Interviewer: How does an antibody grip a surface where acidic and basic side chains crowd around small nonpolar patches? Our target is a bacterial acyl carrier protein.

Target: MSVEEEVKEAIVQTLSVKPEEVKVEEKLSDSLGVDSTEMVDLTVALEKKFGVKIDAKEITKSSSPQEIVTLIESKKAAS

Starting Fv: VH: QVQLVQSGAEVKKPGSSVKVSCKASGGSIILRMISWVRQAPGQGLEYLGYIRVFYDLIRYNQKFKGRVTITADKSTSTAYMELSSLRSEDTAVYYCARIRLGFRKGDDDDYWGQGTMVTVSS VL: DVVMTQSPLSLPVTLGQPASISCRSSQSLVDSEGDNRLYWFQQRPGQSPRRLIYKASNRASGVPDRFSGSGSGTDFTLKISRVEAEDVGVYYCMQSINTQFTFGQGTKLEIK

In silico complex, binder last:
Amino acid sequence: MSVEEEVKEAIVQTLSVKPEEVKVEEKLSDSLGVDSTEMVDLTVALEKKFGVKIDAKEITKSSSPQEIVTLIESKKAAS
Amino acid sequence: QVQLVQSGAEVKKPGSSVKVSCKASGGSIILRMISWVRQAPGQGLEYLGYIRVFYDLIRYNQKFKGRVTITADKSTSTAYMELSSLRSEDTAVYYCARIRLGFRKGDDDDYWGQGTMVTVSS
Amino acid sequence: DVVMTQSPLSLPVTLGQPASISCRSSQSLVDSEGDNRLYWFQQRPGQSPRRLIYKASNRASGVPDRFSGSGSGTDFTLKISRVEAEDVGVYYCMQSINTQFTFGQGTKLEIK
């Protein structure tokens, strides 16, 4: 699976949203109404799924799924 | 509509453990955050912790760390809360709940189990 | 721990009159995105709790518009513009600024 597909899955599985609700270019707060507590839990889910370390400032509810994909790809390339 | 159905009342001795179940019907808990809240007789609400079921993301109230264990079984759509080393002050109604913390289109309701009375007496 | 303090703890009200319940937190409930992480719940006698207000001022689905929430930072208020008999019960504030959610002590609303 692509990193994008895996990020979308993590969002669906962590935040209890439908796949069609995930808008890759929109902020999570705008498209899904994600709050800061949900972002903490999503960050942990992404770390578990991709085996990477994600600092709290690197993704926020103002991040888009596309920005998260770019971050994950960057971390995988640097390893 | 999802309903949360909890296991029946229990009477326990001090020092023992209790495990309360919370089964979803009319839907699944796999993609849900399930909270556990208790209420001693005549007292207020006390938050115990939550599980986000799919990734087993579990958070405990520090007051109960080491005594409470929250789990879920995805195949049966059932969440569990186990409280060990029971004391008389653990006598309470224990609720499981799905509590909305923000707006979510298409899934905006909170729902609570009926409660499980746990009585700890010698 | 974030301590949530409600006042009053007991609130007798005449039918049709307004009611106001205060909730104060030991630290700011404003998150990094500017949201107030404060919630109000109602528990009618013999029933499970239900959510009334999320993020300080937003009514949950099915909650009558006579209920309103306000406040920011550390001081929050739940108001009922005209109390009805069905409003009898205990009202709790809860914070979710971190993953250590805590409730206030509760305010028992009674018809006098």

Designer: All structures and binding effects here are computed, not measured. Numbering runs sequentially along each chain; antibody residues carry VH or VL, and the rest are the target's.

Interviewer: Does VH R52K improve binding?

Designer: No, it is a predicted regression. VH Arg52, in CDR-H2, forms a salt bridge with Asp41 and hydrogen-bonds to the Thr14 backbone. Lysine keeps the charge but may not span both partners, though the mutant's pose is uncertain.

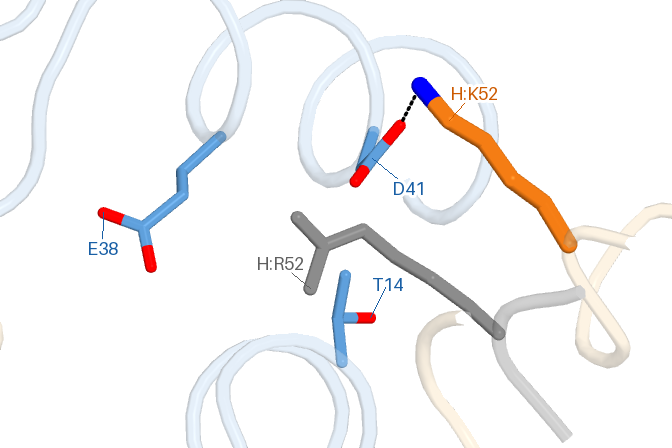
VH R52K near Thr14, Glu38 and Asp41, with the old side chain gray, the new orange and target residues blue. Only one of the repeated predictions is pictured each time, with dashes for its possible hydrogen bonds; some don't hold up in repeat predictions, and the text doesn't count them.

Interviewer: True or false: VL D35Q costs some binding.

Designer: True, as modelled. VL Asp35, in CDR-L1, pairs with Lys61. Neutral glutamine cannot form that salt bridge, which may contribute, but the mutant cannot be placed reliably.

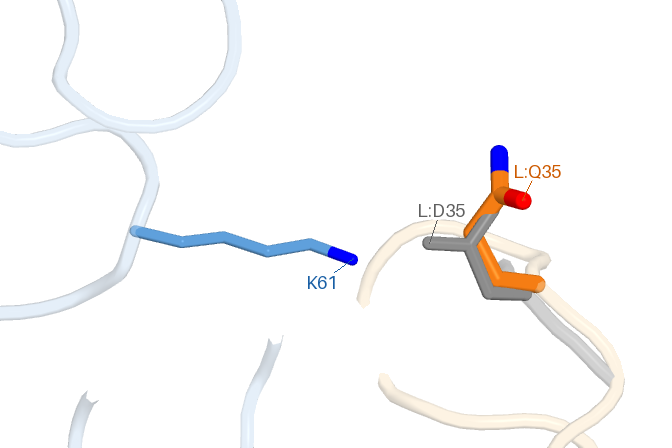
VL D35Q near Lys61, laid onto the baseline pose.

Interviewer: Weaker or stronger with VH R52H, L57E and L101A?

Designer: Far weaker in the prediction, with no dependable pose. VH Arg52 goes, and an acid replaces VH Leu57, which lies against Asp41 and Val44. VH Leu101 only grazes the target. Repulsion from Asp41 is plausible, but the three effects are inseparable.

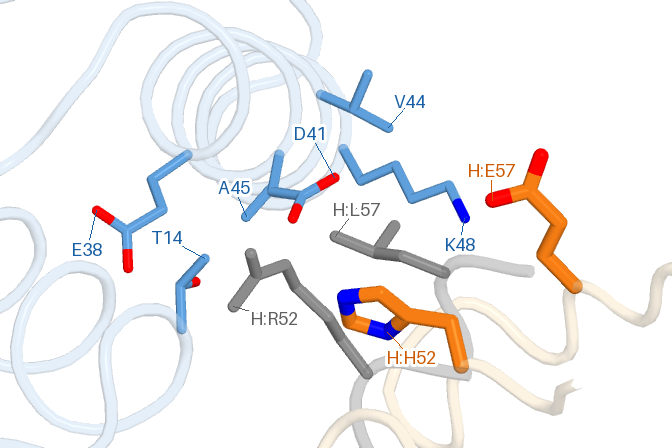
VH R52H and L57E near Thr14, Asp41 and Val44.

Interviewer: Will VH R32M and L57I with VL N98S bind worse?

Designer: No, predicted binding is far better, and this becomes the baseline. Branched VH Ile57 keeps Asp41 and Val44 and adds Ala45, while VH Tyr55 gains packing against Gln13 and Lys48. VH Met32 drops a faint Ser16 contact, and VL Ser98 brushes Thr37. A snugger fit against the helices may explain it, though no single mutation can take credit.

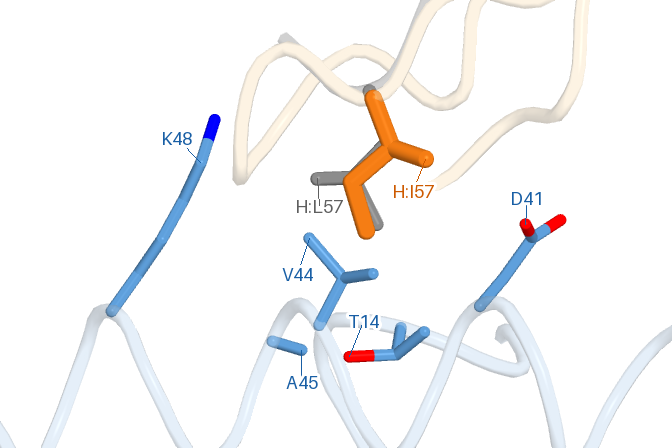
VH L57I near Asp41, Val44 and Ala45.

Interviewer: Is VL I97F bad news for binding?

Designer: No, it is predicted to be neutral. Either side chain at this CDR-L3 position only skims Thr37, so the ring adds no grip. The baseline stays.

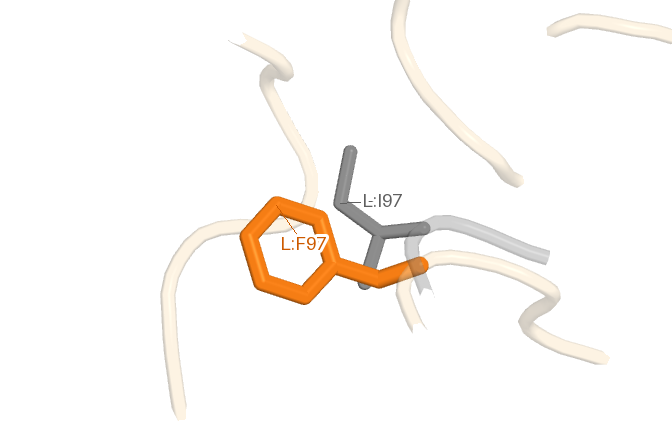
VL I97F, with no target residue close enough to draw.

Interviewer: Is VH Y55W an improvement?

Designer: No, computed binding falls. VH Tyr55 nestles among Ala10, Gln13, Ala45, Lys48 and Lys49. Tryptophan keeps that packing but trades a hydrogen bond to Gln13 for one to Thr14, and VH Asp56 loses its backbone bond to Lys48. The larger ring may shift the loop.

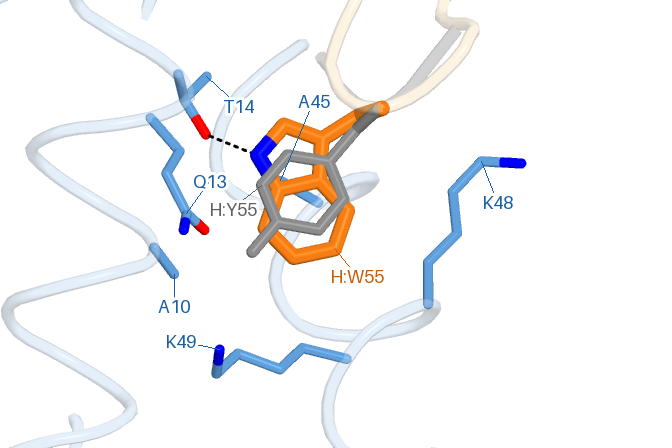
VH Y55W near Gln13, Thr14 and Lys48.

Interviewer: True or false: VH R52Y sacrifices binding.

Designer: True, and the predicted loss is large. Tyrosine rests against Thr14 and Asp41 without arginine's hydrogen bond or salt bridge. New CDR-H3 contacts with Leu15, Ser16 and Glu38 apparently cannot compensate.

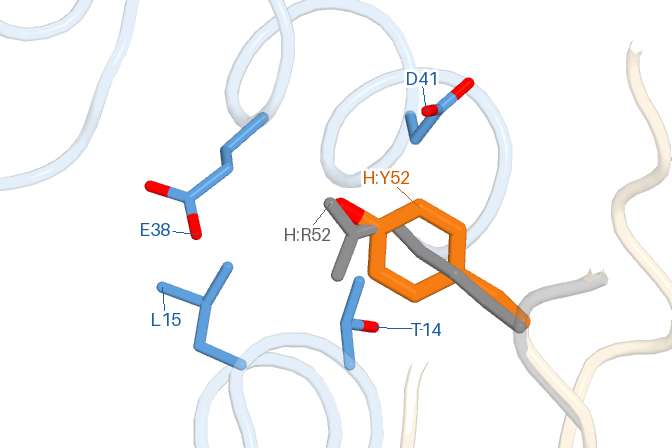
VH R52Y near Thr14, Glu38 and Asp41.

Interviewer: Weaker or stronger with VH R100S?

Designer: Neither, as computed. VH Arg100, in CDR-H3, only grazes Leu15 and Ser16 here, so little seems lost when serine falls out of contact. The baseline keeps arginine.

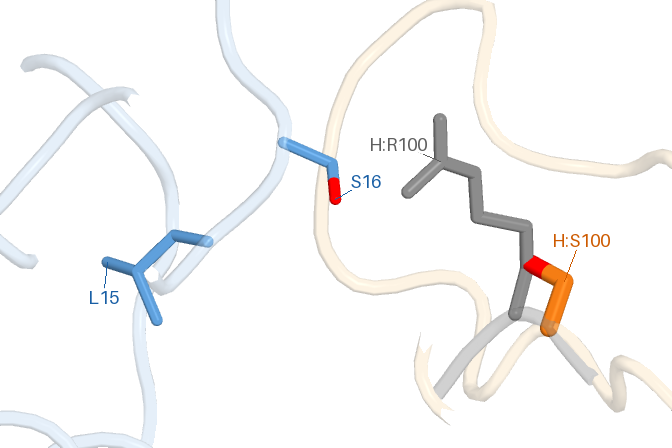
VH R100S near Leu15 and Ser16.

Interviewer: Is VH L31N going to bind worse?

Designer: No, it is expected to bind better, and it carries forward. At this CDR-H1 position, both residues lie against Gln13 and make a backbone hydrogen bond to Ser16. The benefit may be indirect, since VH Arg100 gains a bond to the Ser16 backbone.

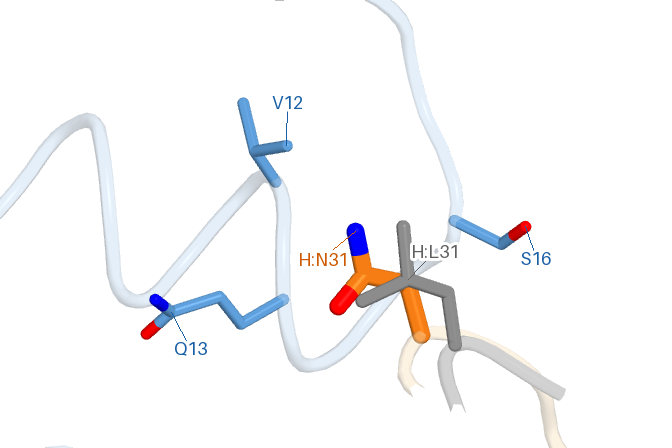
VH L31N near Val12, Gln13 and Ser16.

Interviewer: Does VH F54Y spell trouble?

Designer: No, modelled binding is about level, and the baseline stands. This CDR-H2 ring stays against Gln13 and adds a hydrogen bond to it, perhaps merely replacing bonds to water.

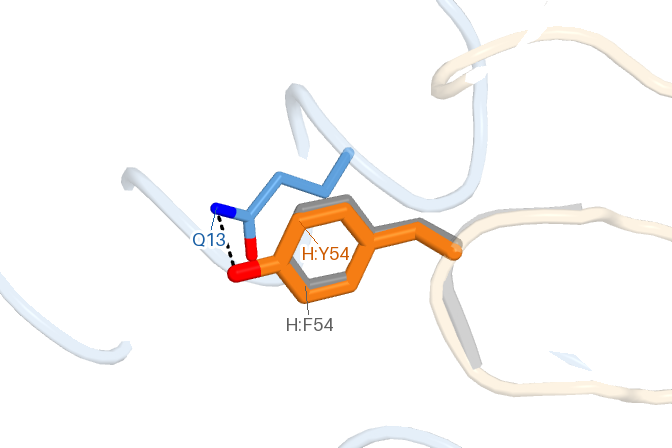
VH F54Y beside Gln13.

Interviewer: Does VL T99S improve matters?

Designer: No, predicted binding is neither better nor worse. Removing a methyl group from CDR-L3 loses only a glancing contact with Thr37. Threonine stays.

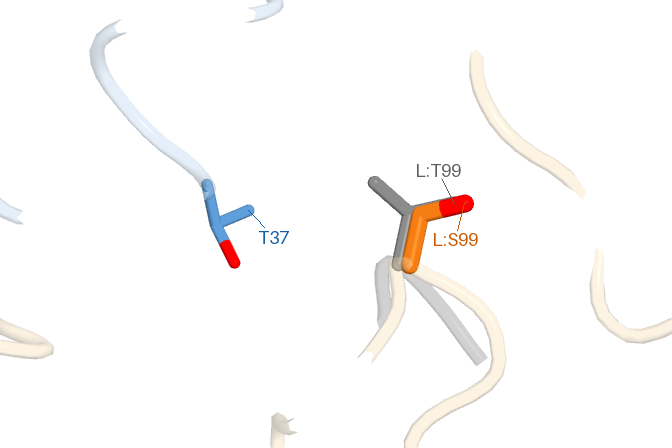
VL T99S near Thr37.

Interviewer: True or false: VH Y55K costs binding.

Designer: True, heavily so in the prediction. No trustworthy pose emerges, but lysine presumably cannot replace the ring's broad packing, and it would bring positive charge near Lys48 and Lys49.

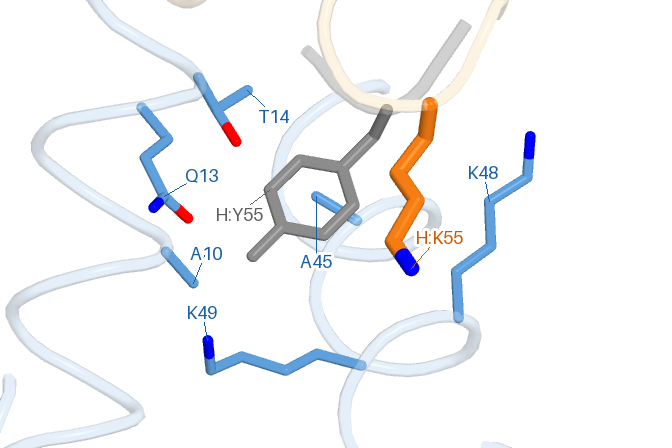
VH Y55K near Gln13, Lys48 and Lys49, laid onto the baseline pose.

Interviewer: Weaker or stronger with VH R52L and L101R plus VL D35I?

Designer: Neither, as modelled, so the baseline holds. VH Leu52 only packs against Thr14 and Asp41, and VL Ile35 loses the Lys61 salt bridge. However, VH Arg101 turns a marginal position into one that pairs with Asp41 and hydrogen-bonds to Thr37. An arginine from another loop may thus offset the losses.

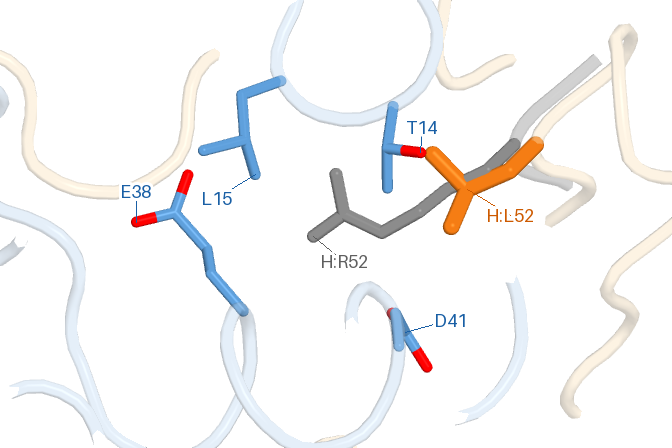
VH R52L near Thr14, Glu38 and Asp41.

Interviewer: Will the VL R37D mutant bind worse?

Designer: No, it is predicted to bind better and becomes the baseline. This CDR-L1 position swaps a salt bridge with the target's Asp35 for a like-charge pairing, but gains a hydrogen bond to Ser36. VL Asp31 also settles against Ser36, while VH Phe103 and VH Arg104 bond to the backbones of Gly33 and Leu15, respectively. Together these may outweigh the repulsion.

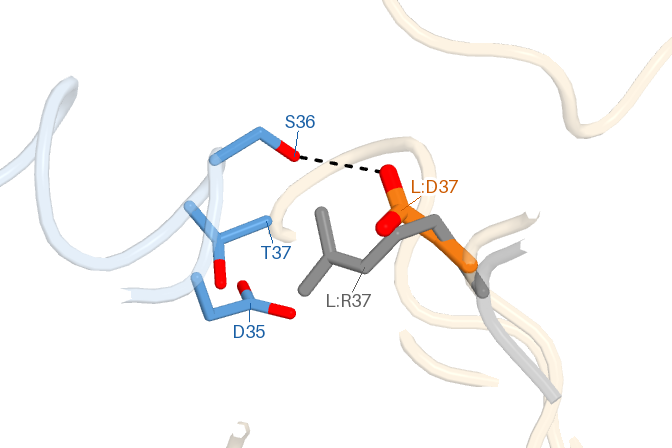
VL R37D near the target's Asp35, Ser36 and Thr37.

Interviewer: Are VH Y55E and K105Q with VL D31L bad news?

Designer: Yes, predicted binding suffers greatly. VH Glu55 bonds to Thr14 but loses the ring's packing, and VL Leu31 touches Lys61 without the former salt bridge. VH Gln105, previously a marginal position, reaches Glu21. The losses seem to dominate, though blame cannot be apportioned.

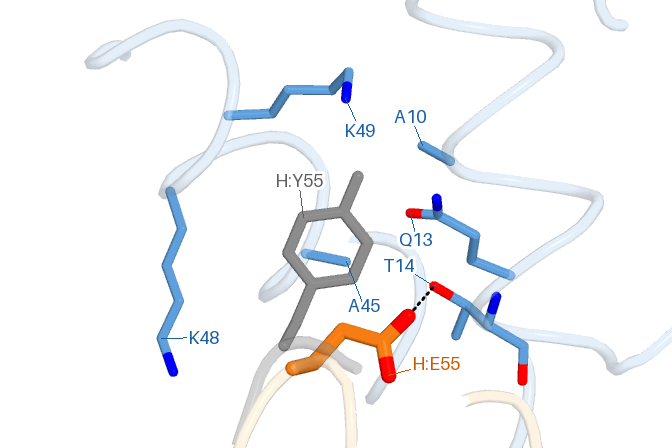
VH Y55E near Gln13, Thr14 and Lys48.

Interviewer: Does VH Y55P bring an improvement?

Designer: No, a computed regression. Proline retains Ala45 and the backbone bond to Lys48, but loses the other packing and the Gln13 hydrogen bond. It is probably too small to fill the space.

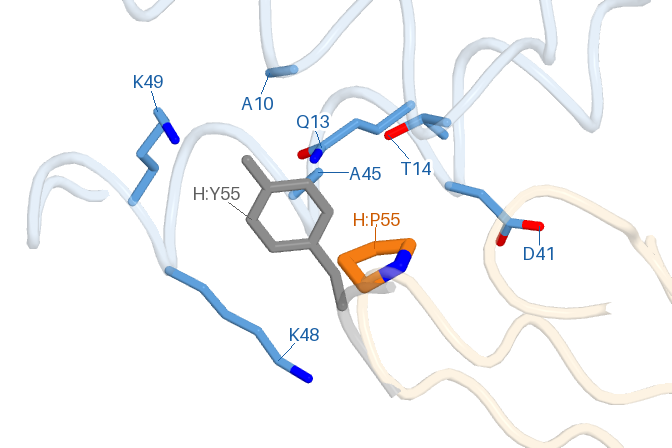
VH Y55P near Gln13, Ala45 and Lys48.

Interviewer: True or false: VL S96N gives up binding.

Designer: False; predicted binding is retained. This CDR-L3 asparagine keeps serine's hydrogen bond to the target's Asp35 and adds a backbone bond to Thr37. Elsewhere, VH Gly102 gains a hydrogen bond while VL Tyr39 and VH Arg104 give some up. The exchange appears even, and serine stays.

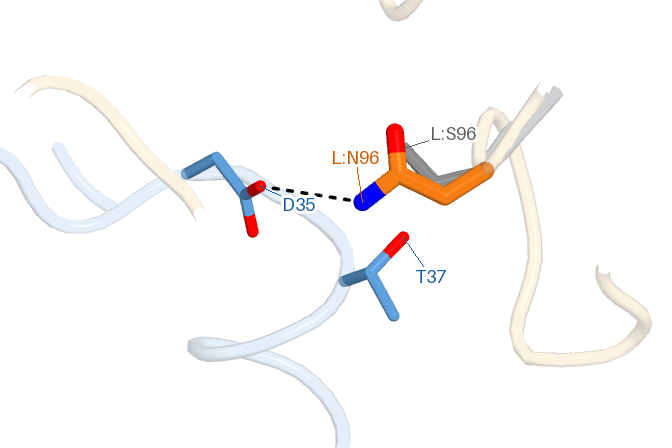
VL S96N near the target's Asp35 and Thr37.

Interviewer: Weaker or stronger with VH R52P and I57L plus VL S98G?

Designer: Far weaker, as computed. VH Pro52 touches Asp41 but lacks the salt bridge and the Thr14 bond, VH Leu57 trades Ala45 for Lys48, and VL Gly98 gains a backbone bond to Thr37. Losing arginine without a replacement probably hurts, though the other mutations may too.

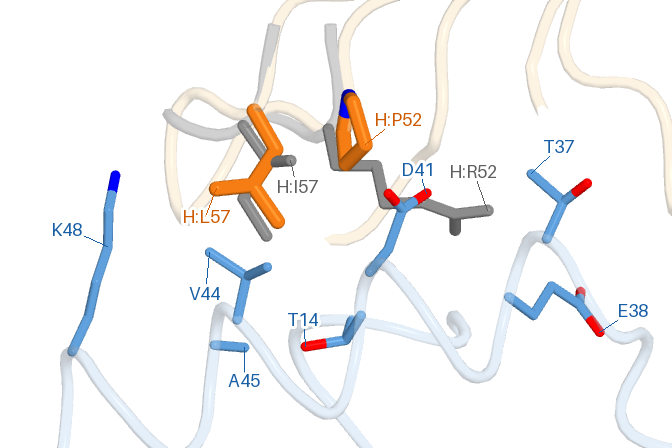
VH R52P and I57L near Thr14, Asp41, Ala45 and Lys48.

Interviewer: Which design ranks best overall?

Designer: The one carrying VH L31N, R32M and L57I with VL R37D and N98S. It is predicted to bind far better than the start, with a confidently modelled interface.

Its sequence: VH: QVQLVQSGAEVKKPGSSVKVSCKASGGSIINMMISWVRQAPGQGLEYLGYIRVFYDIIRYNQKFKGRVTITADKSTSTAYMELSSLRSEDTAVYYCARIRLGFRKGDDDDYWGQGTMVTVSS VL: DVVMTQSPLSLPVTLGQPASISCRSSQSLVDSEGDNDLYWFQQRPGQSPRRLIYKASNRASGVPDRFSGSGSGTDFTLKISRVEAEDVGVYYCMQSISTQFTFGQGTKLEIK

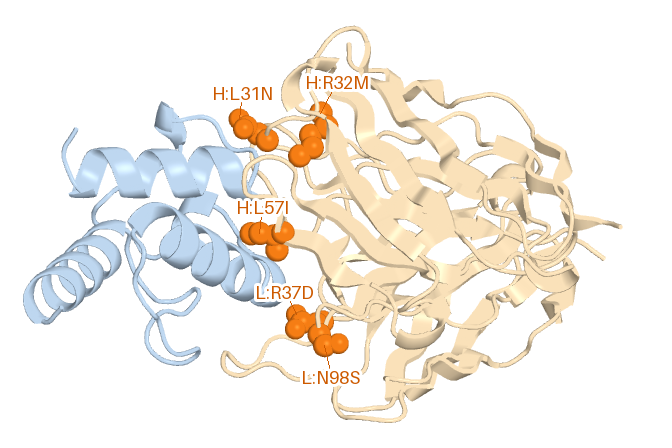
The final complex, with the target pale blue, the binder pale orange and side chains that differ from the start as orange spheres.

Interviewer: What does this target want from a binder?

Designer: The predictions favor an arginine reaching Asp41, supplied by VH Arg52 or possibly VH Arg101. Against the helices they favor VH Tyr55, whose ring combines broad packing with a hydrogen bond, and nonpolar VH Ile57, although isoleucine's gain comes alongside other mutations. Small polar side chains suit VH position 31 and VL position 37, and the best design keeps VL Asp31 and VL Asp35 facing Lys61.

They argue against larger, smaller or charged replacements for VH Tyr55, and against removing VH Arg52 without compensation, even for lysine. Single mutations at glancing contacts change little. Judge each charge with its surroundings, since giving up a salt bridge can improve predicted binding when hydrogen bonds and packing form around it.